The target is a DinB superfamily protein from Planctomycetia, possibly a single domain of it. The site is a mostly helical surface with adjoining loops, met by a helical minibinder of 68 residues. All structures and binding changes here are computed, not measured.

Target sequence: MSQRLRDALDSLRFARAYSLPLIDSFAPDEWFTMPPGGVTHLAWQVGHLAMAQYRMCIERVRGVRPEDAELIAPDVLALFVRESVPDPDPGRYPNPAELRAVLDRVNERVLADLADWPDADLDGPPAMTSHKYAKTKLECVRWCAAHEMLHAGQIGLLRRMLGRPALW

Starting binder: MSEEFRKKVTEILKDMGFNDEEIDFFLEQFEEGLDDFDDFNQKLINSPELLREFIEQIAPFFLFLYNQ

In silico complex, binder last:
Amino acid sequence: MSQRLRDALDSLRFARAYSLPLIDSFAPDEWFTMPPGGVTHLAWQVGHLAMAQYRMCIERVRGVRPEDAELIAPDVLALFVRESVPDPDPGRYPNPAELRAVLDRVNERVLADLADWPDADLDGPPAMTSHKYAKTKLECVRWCAAHEMLHAGQIGLLRRMLGRPALW
Amino acid sequence: MSEEFRKKVTEILKDMGFNDEEIDFFLEQFEEGLDDFDDFNQKLINSPELLREFIEQIAPFFLFLYNQ
Repeated sequence: MSQRLRDALDSLRFARAYSLPLIDSFAPDEWFTMPPGGVTHLAWQVGHLAMAQYRMCIERVRGVRPEDAELIAPDVLALFVRESVPDPDPGRYPNPAELRAVLDRVNERVLADLADWPDADLDGPPAMTSHKYAKTKLECVRWCAAHEMLHAGQIGLLRRMLGRPALW
Repeated sequence: MSEEFRKKVTEILKDMGFNDEEIDFFLEQFEEGLDDFDDFNQKLINSPELLREFIEQIAPFFLFLYNQ
């Protein structure tokens, strides 16, 4: 494993280590609670992180495969795309335990698959879909960590808006 | 990203000691990563304390990315 790939994977681990305490601070019955005038809830945030990691670290690295449905089902992925609007109805979504399992499963697959990924291939363009700023596969992986940190900040803010103190 | 929000984020990053190139990098990553800034970020605009807390928590990670 090259140093640059090791650094990118360490960034993914750092972002996840930052986001998980925030996520785990919510009781299961709070996962669908929106603050007054709010536009998001924890369940959407968790599903969105899983969707984004799949797209940035799997789809854009090696492309879509049929077996990926076992990792994140297409109908689940569709609930959490950037264009989706969080729905306060829990019946629209997998339950919190299922969402957490998807989040963990995608992360475990990414870390396992990239651990031995050929370094020279990382300089290649993203598979499938181009990205405005991430011009290589390696940059897509780095972007995924940055994206998770942005959402970790939003989860922290959501927690504060629901009347909870900062964890820090 | 609205001009008002961009200015407020820039001021916070300058107070943290970021130079112009680092600020431009942060704003590019931030805009790309959160395409729907207006819906969520309006609450941040109306709370200078929450906005500062949000930026201070995440900005050092983006500086790390800039230097790789």

Each round edits the best design so far and is compared with it.

Q: Binder Phe54, in helix 4, rests on target Gly153 and Gln154. Is F54Y predicted to bind more strongly, more weakly or the same?

A: Much more strongly, and it is kept. Tyr54 retains those contacts, reaches target Leu157 and hydrogen-bonds to the backbone of target Leu150. The added hydroxyl probably anchors a ring that already fits.

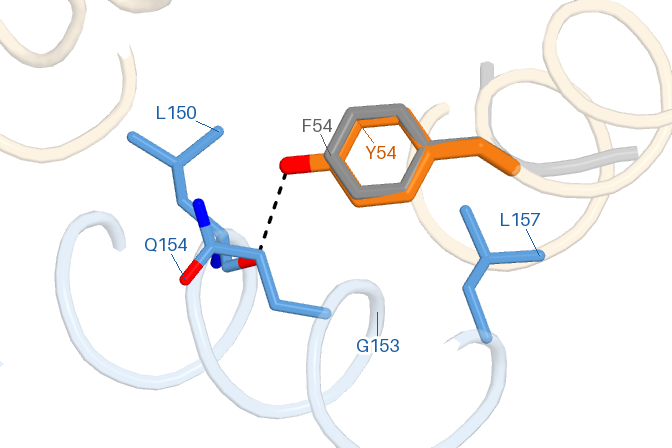
F54Y beside target Leu150, Gly153, Gln154 and Leu157, with the old side chain gray, the new one orange and the target blue. Each close-up shows one of several predicted models, with close polar atoms joined by dashes; the description keeps to bonds found in a majority of the models.

Q: Binder Phe40, in helix 3, touches target Val39, Gln154 and Leu157; Phe61, in helix 4, touches target Ser11, Phe14, Ala145 and Met149. Does F40V+F61E change the predicted hold?

A: Yes, it loosens greatly, and the pair is dropped. Val40 reaches only target Val39 and Thr40, while Glu61 lies against target Phe14, Tyr18 and Met149. Lost bulk and a charge on a greasy patch could each be responsible.

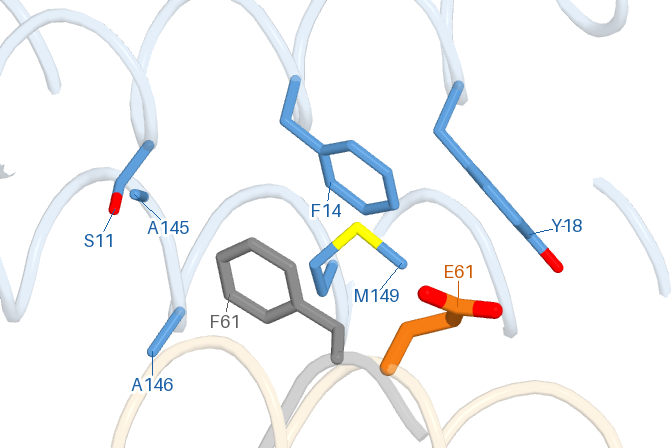
F61E near target Phe14, Tyr18 and Met149.

Q: Binder Lys43, in helix 3, touches target Met161; Glu53, in helix 4, forms a salt bridge with target Arg160; Phe61 sits by target Phe14 and Met149. Does predicted binding survive K43E+E53R+F61M intact?

A: No, it weakens, so none is kept. Glu43 finds no steady partner, Met61 still touches target Phe14 and Met149, and Arg53 puts positive charge beside target Arg160. Turning attraction into repulsion is a plausible cause, though it is not isolated.

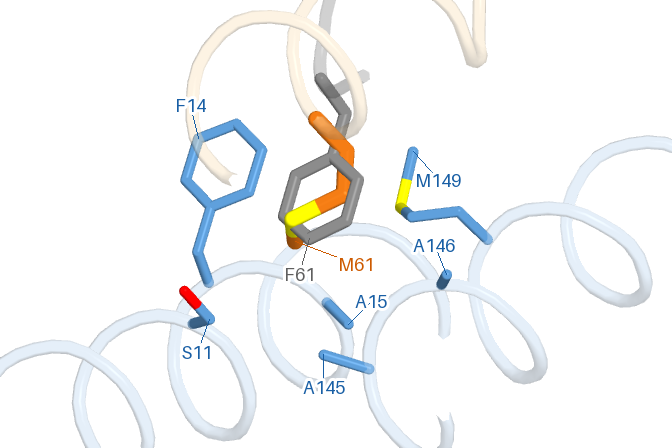
F61M near target Ser11, Phe14 and Met149.

Q: Binder Asp35, in helix 2, grazes target Arg82, and Phe61 covers the patch around target Phe14. Is D35P+F61H a predicted gain, loss or tie?

A: A loss, and it is discarded. Pro35 rests on target Arg82, and His61 meets target Phe14, Tyr18 and Met149. Proline may strain the helix, and histidine may be too polar for that patch.

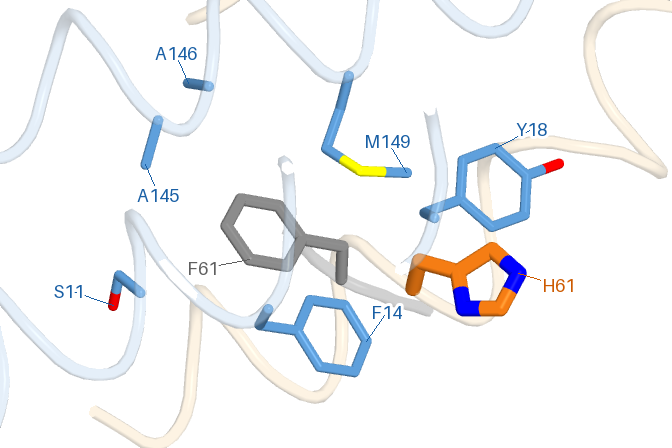
F61H near target Phe14, Tyr18 and Met149.

Q: Binder Glu32, in helix 2, lies against target Tyr133 and Trp143. With E32Q swapped in, is the binder expected to hold on differently?

A: Yes, it holds better, and the edit stays. Gln32 touches the same rings, so contacts do not explain the gain. A neutral amide may be easier to shelter there than a charge.

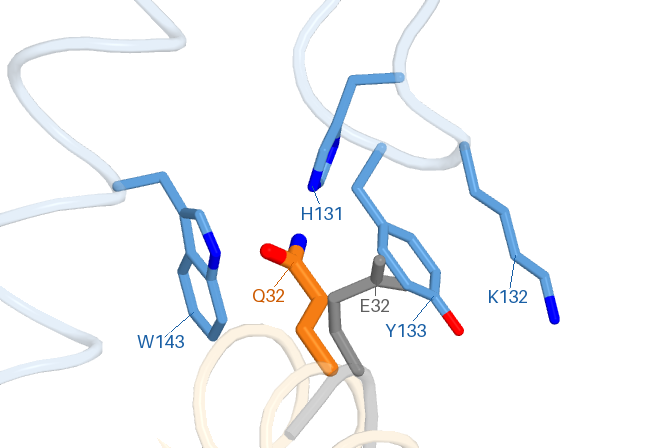
E32Q beside target Tyr133 and Trp143.

Q: Binder Gln32 touches target Tyr133 and Trp143; Asp35 now bonds with target Lys132 and Tyr133; the backbone of Gln57, in helix 4, hydrogen-bonds to target Tyr18. Does modelled binding withstand Q32L+D35V+Q57W?

A: No, it falls sharply, and all are dropped. Leu32 keeps its neighbours, but Val35 gives up the salt bridge and hydrogen bond. Trp57 presses on target Tyr18, Gly153 and Trp168. The extra packing apparently cannot repay the lost polar bonds, or itself crowds the interface.

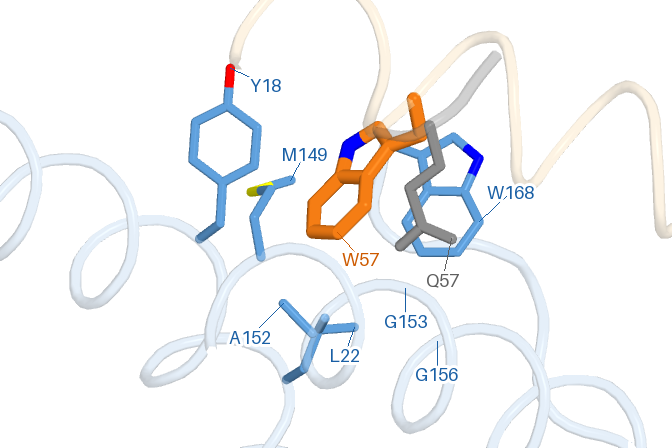
Q57W among target Tyr18, Gly153 and Trp168.

Q: Binder Tyr54 bonds to the backbone of target Leu150, and Phe61 packs against target Phe14 and Met149. Is Y54Q+F61Y predicted to be stronger, weaker or unchanged?

A: Far weaker, and it is set aside. The model cannot place this binder reliably, so its contacts are unknown. Losing the ring at 54 is a likely cause, but the hydroxyl at 61 may contribute.

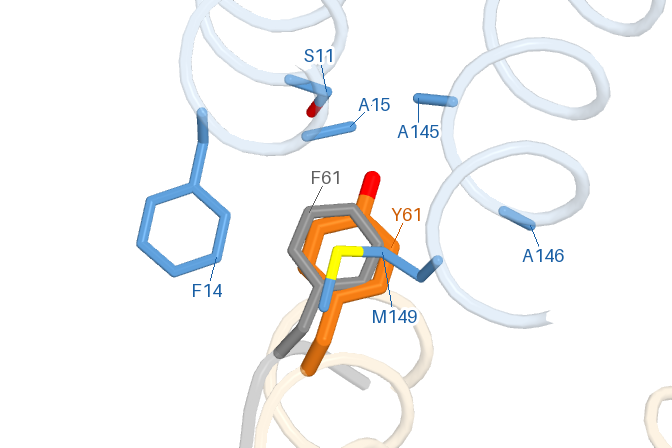
F61Y near target Ser11, Phe14 and Met149.

Q: Binder Asp36, in helix 2, brushes target His48 and Arg82, while Gln57 bonds through its backbone to target Tyr18. Does D36V+Q57E alter the predicted grip?

A: Yes, it loses hold, and neither edit stays. Val36 has no steady contact, although Glu57 still hydrogen-bonds to target Tyr18. Removing an acid from a polar neighbourhood, or adding one at 57, may be the cost.

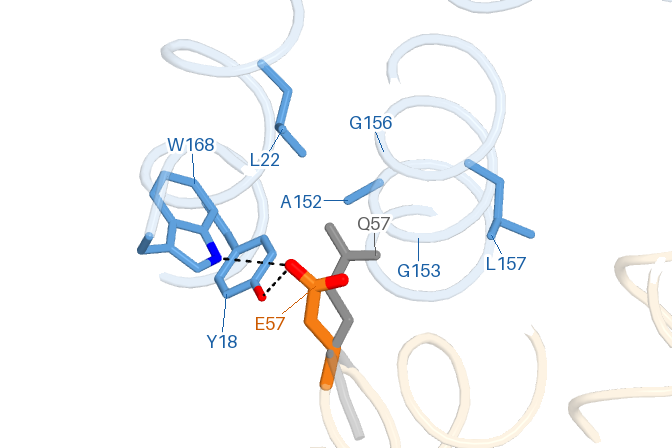
Q57E near target Tyr18, Gly153 and Trp168.

Q: Binder Phe30, in helix 2, only skims target Leu150. Does predicted binding come through F30V intact?

A: Yes, about the same, so Phe30 remains. Val30 skims the same residue, suggesting that the ring adds little to the interface.

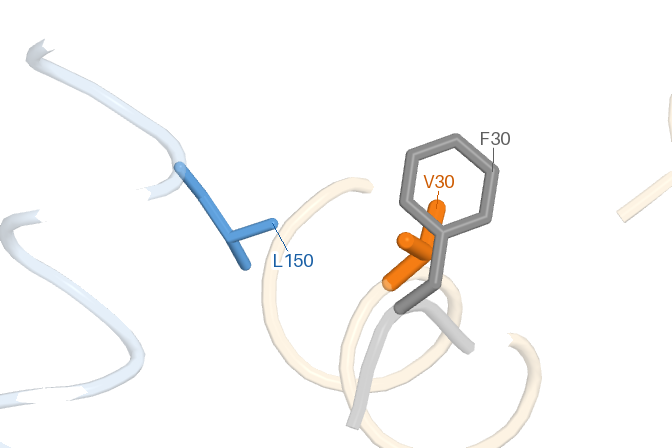
F30V beside target Leu150.

Q: Binder Ile58, in helix 4, packs against target Met149. Should I58G strengthen predicted binding, weaken it or leave it alone?

A: It weakens it greatly and is dropped. No trustworthy arrangement of the complex emerges. Glycine removes a nonpolar side chain and tends to destabilize helices, so it may unsettle helix 4 itself.

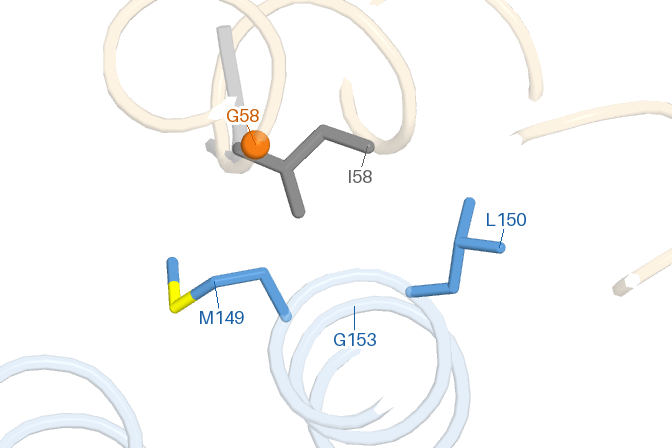
I58G near target Met149, Leu150 and Gly153.

Q: Binder Lys43 now just brushes target Gly37 and Met161, and Gln57 has its backbone bond to target Tyr18. Does K43L+Q57S make the modelled hold any different?

A: Yes, it holds better, and both edits carry forward. Leu43 packs on target Met161, plausibly a better match for that nonpolar side chain. Ser57 keeps the backbone bond, which needs no long side chain. Either edit could supply the gain.

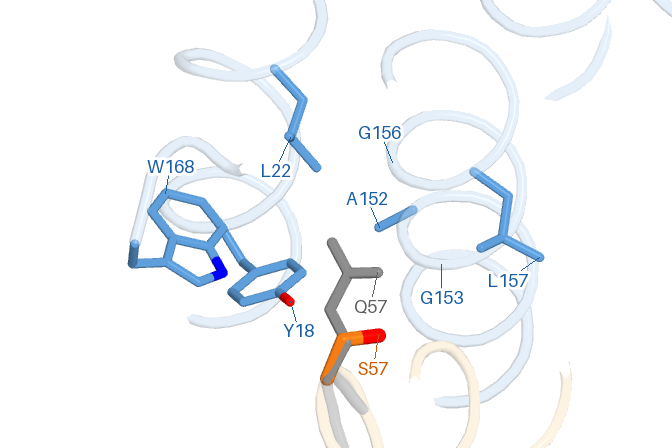
Q57S near target Tyr18, Ala152 and Gly153.

Q: Binder Leu43 rests on target Met161, and Phe61 on target Ser11, Phe14, Ala145 and Met149. Does predicted binding survive L43V+F61M?

A: Yes, and it improves, so both stay. Val43 touches target Val39, and Met61 fits against target Phe14, Tyr18 and Met149, perhaps helped by its flexibility. F61M also appears in the weaker third round, which suggests that its companions cause that loss.

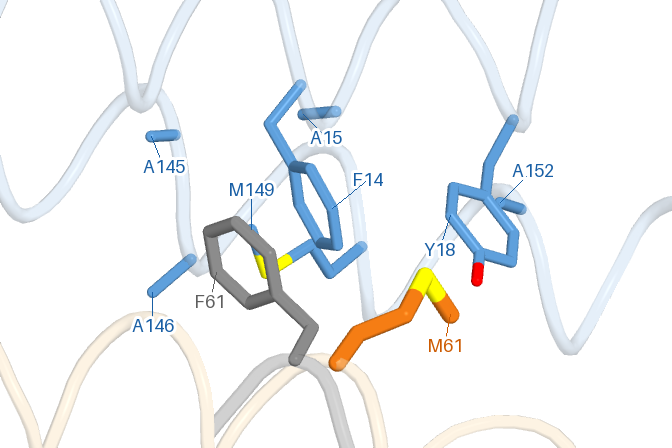
F61M among target Phe14, Tyr18 and Met149.

Q: In binder helix 2, Phe30 grazes target Leu150, Gly33 grazes target Trp143 and Leu150, and Phe37 packs on target His147, Leu150, His151 and Gln154. Is F30T+G33A+F37L predicted to be stronger, weaker or level?

A: Much weaker, and it is discarded. Thr30 and Ala33 hardly meet target Leu150, and Leu37 retains only target Gln154. Since position 30 tolerates valine, the lost ring at 37 is the likelier cause, though crowding at 33 is possible.

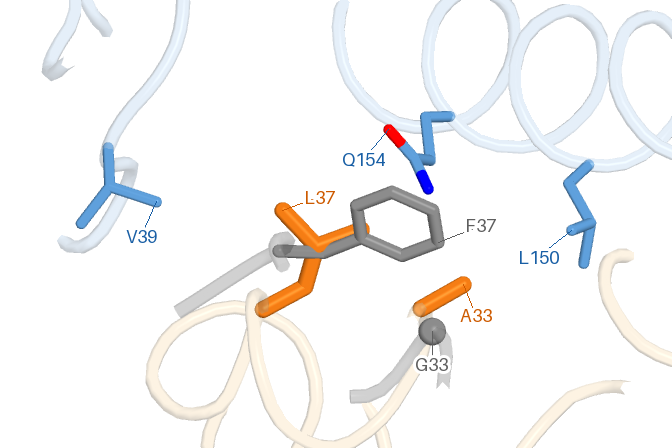
F37L and G33A near target Val39, Leu150 and Gln154, with the old binder laid onto the new pose.

Q: Binder Gln68, in the terminal loop, hydrogen-bonds to target Arg142 and the backbone of target Asp7. Is Q68R expected to hold on any differently?

A: Not really, so Gln68 stays. Arg68 gains a salt bridge with target Asp10 and bonds to target Arg142 through its backbone, but loses the bond to target Asp7. The exchange seems roughly even.

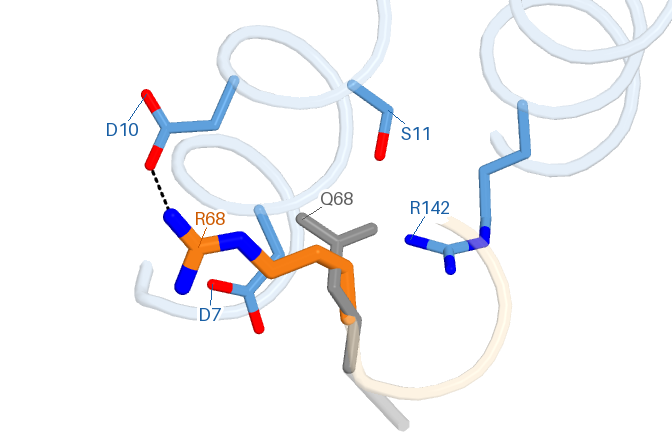
Q68R near target Asp7, Asp10 and Arg142.

Q: In binder helix 4, Leu50 touches target Leu157 and Arg160; Ile58 now lightly meets target Met149, Leu150 and Gly153; Phe64 lies on target Ser11 and Phe14. Does predicted binding hold up under L50K+I58V+F64W?

A: Yes, and it improves; all are kept. Lys50 lies along target Leu157 and Met161, while Val58 and Trp64 keep their predecessors' neighbours. Elsewhere, binder Asp36 gains a hydrogen bond to target His151. The broader ring may cover its patch better, but no edit is tested alone.

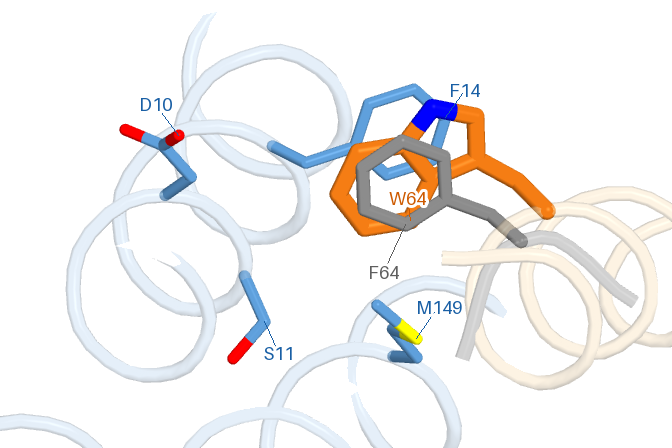
F64W beside target Ser11 and Phe14.

Q: Binder Trp64 covers target Ser11 and Phe14. Is W64S a predicted gain, loss or tie?

A: A large loss, so Trp64 stays. Ser64 touches only target Phe14, and binder Met61 slips off that residue. The large ring probably supports the packing around it.

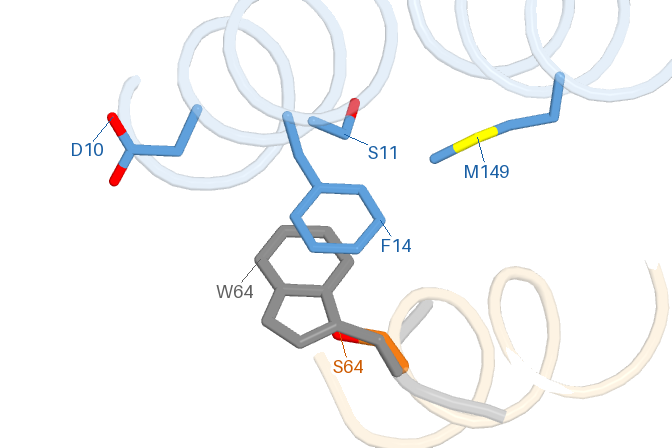
W64S beside target Ser11 and Phe14.

The best design comes from the fifteenth round and carries E32Q+K43V+L50K+F54Y+Q57S+I58V+F61M+F64W. It has a confidently modelled interface and is predicted to bind far better than the start.

Final binder: MSEEFRKKVTEILKDMGFNDEEIDFFLEQFEQGLDDFDDFNQVLINSPEKLREYIESVAPMFLWLYNQ

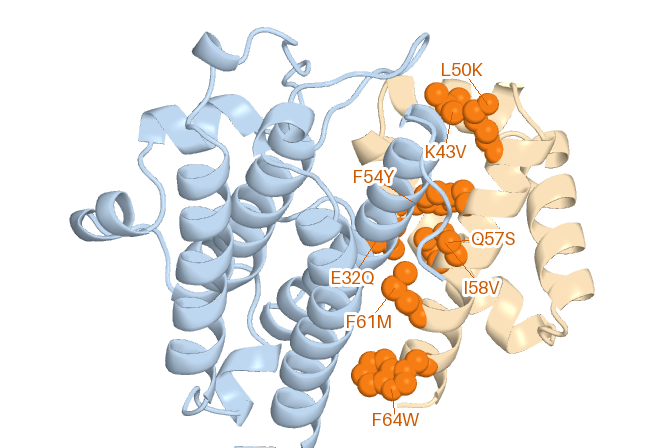
The final complex, with the target pale blue, the binder pale orange and side chains that differ from the start as orange spheres.

For this target, the predictions favor tyrosine at binder position 54, bonded to the backbone of target Leu150, a large aromatic at 64 over target Ser11 and Phe14, and neutral glutamine at 32 against target Tyr133 and Trp143. Position 58 appears to need a side chain such as isoleucine or valine.

On evidence from combined edits, they also favor phenylalanines at binder positions 37 and 40 near target Gln154, methionine or phenylalanine at 61 by target Met149, a nonpolar residue at 43 and a small one at 57. Acids seem worth keeping at 35, 36 and 53, facing target Lys132, the target's histidines and target Arg160, respectively. Positions 30 and 68 tolerate some change. The predictions discourage glycine at 58, shrinking the interface rings at 37, 40, 54 or 64, polar groups at 61 and positive charge at 53.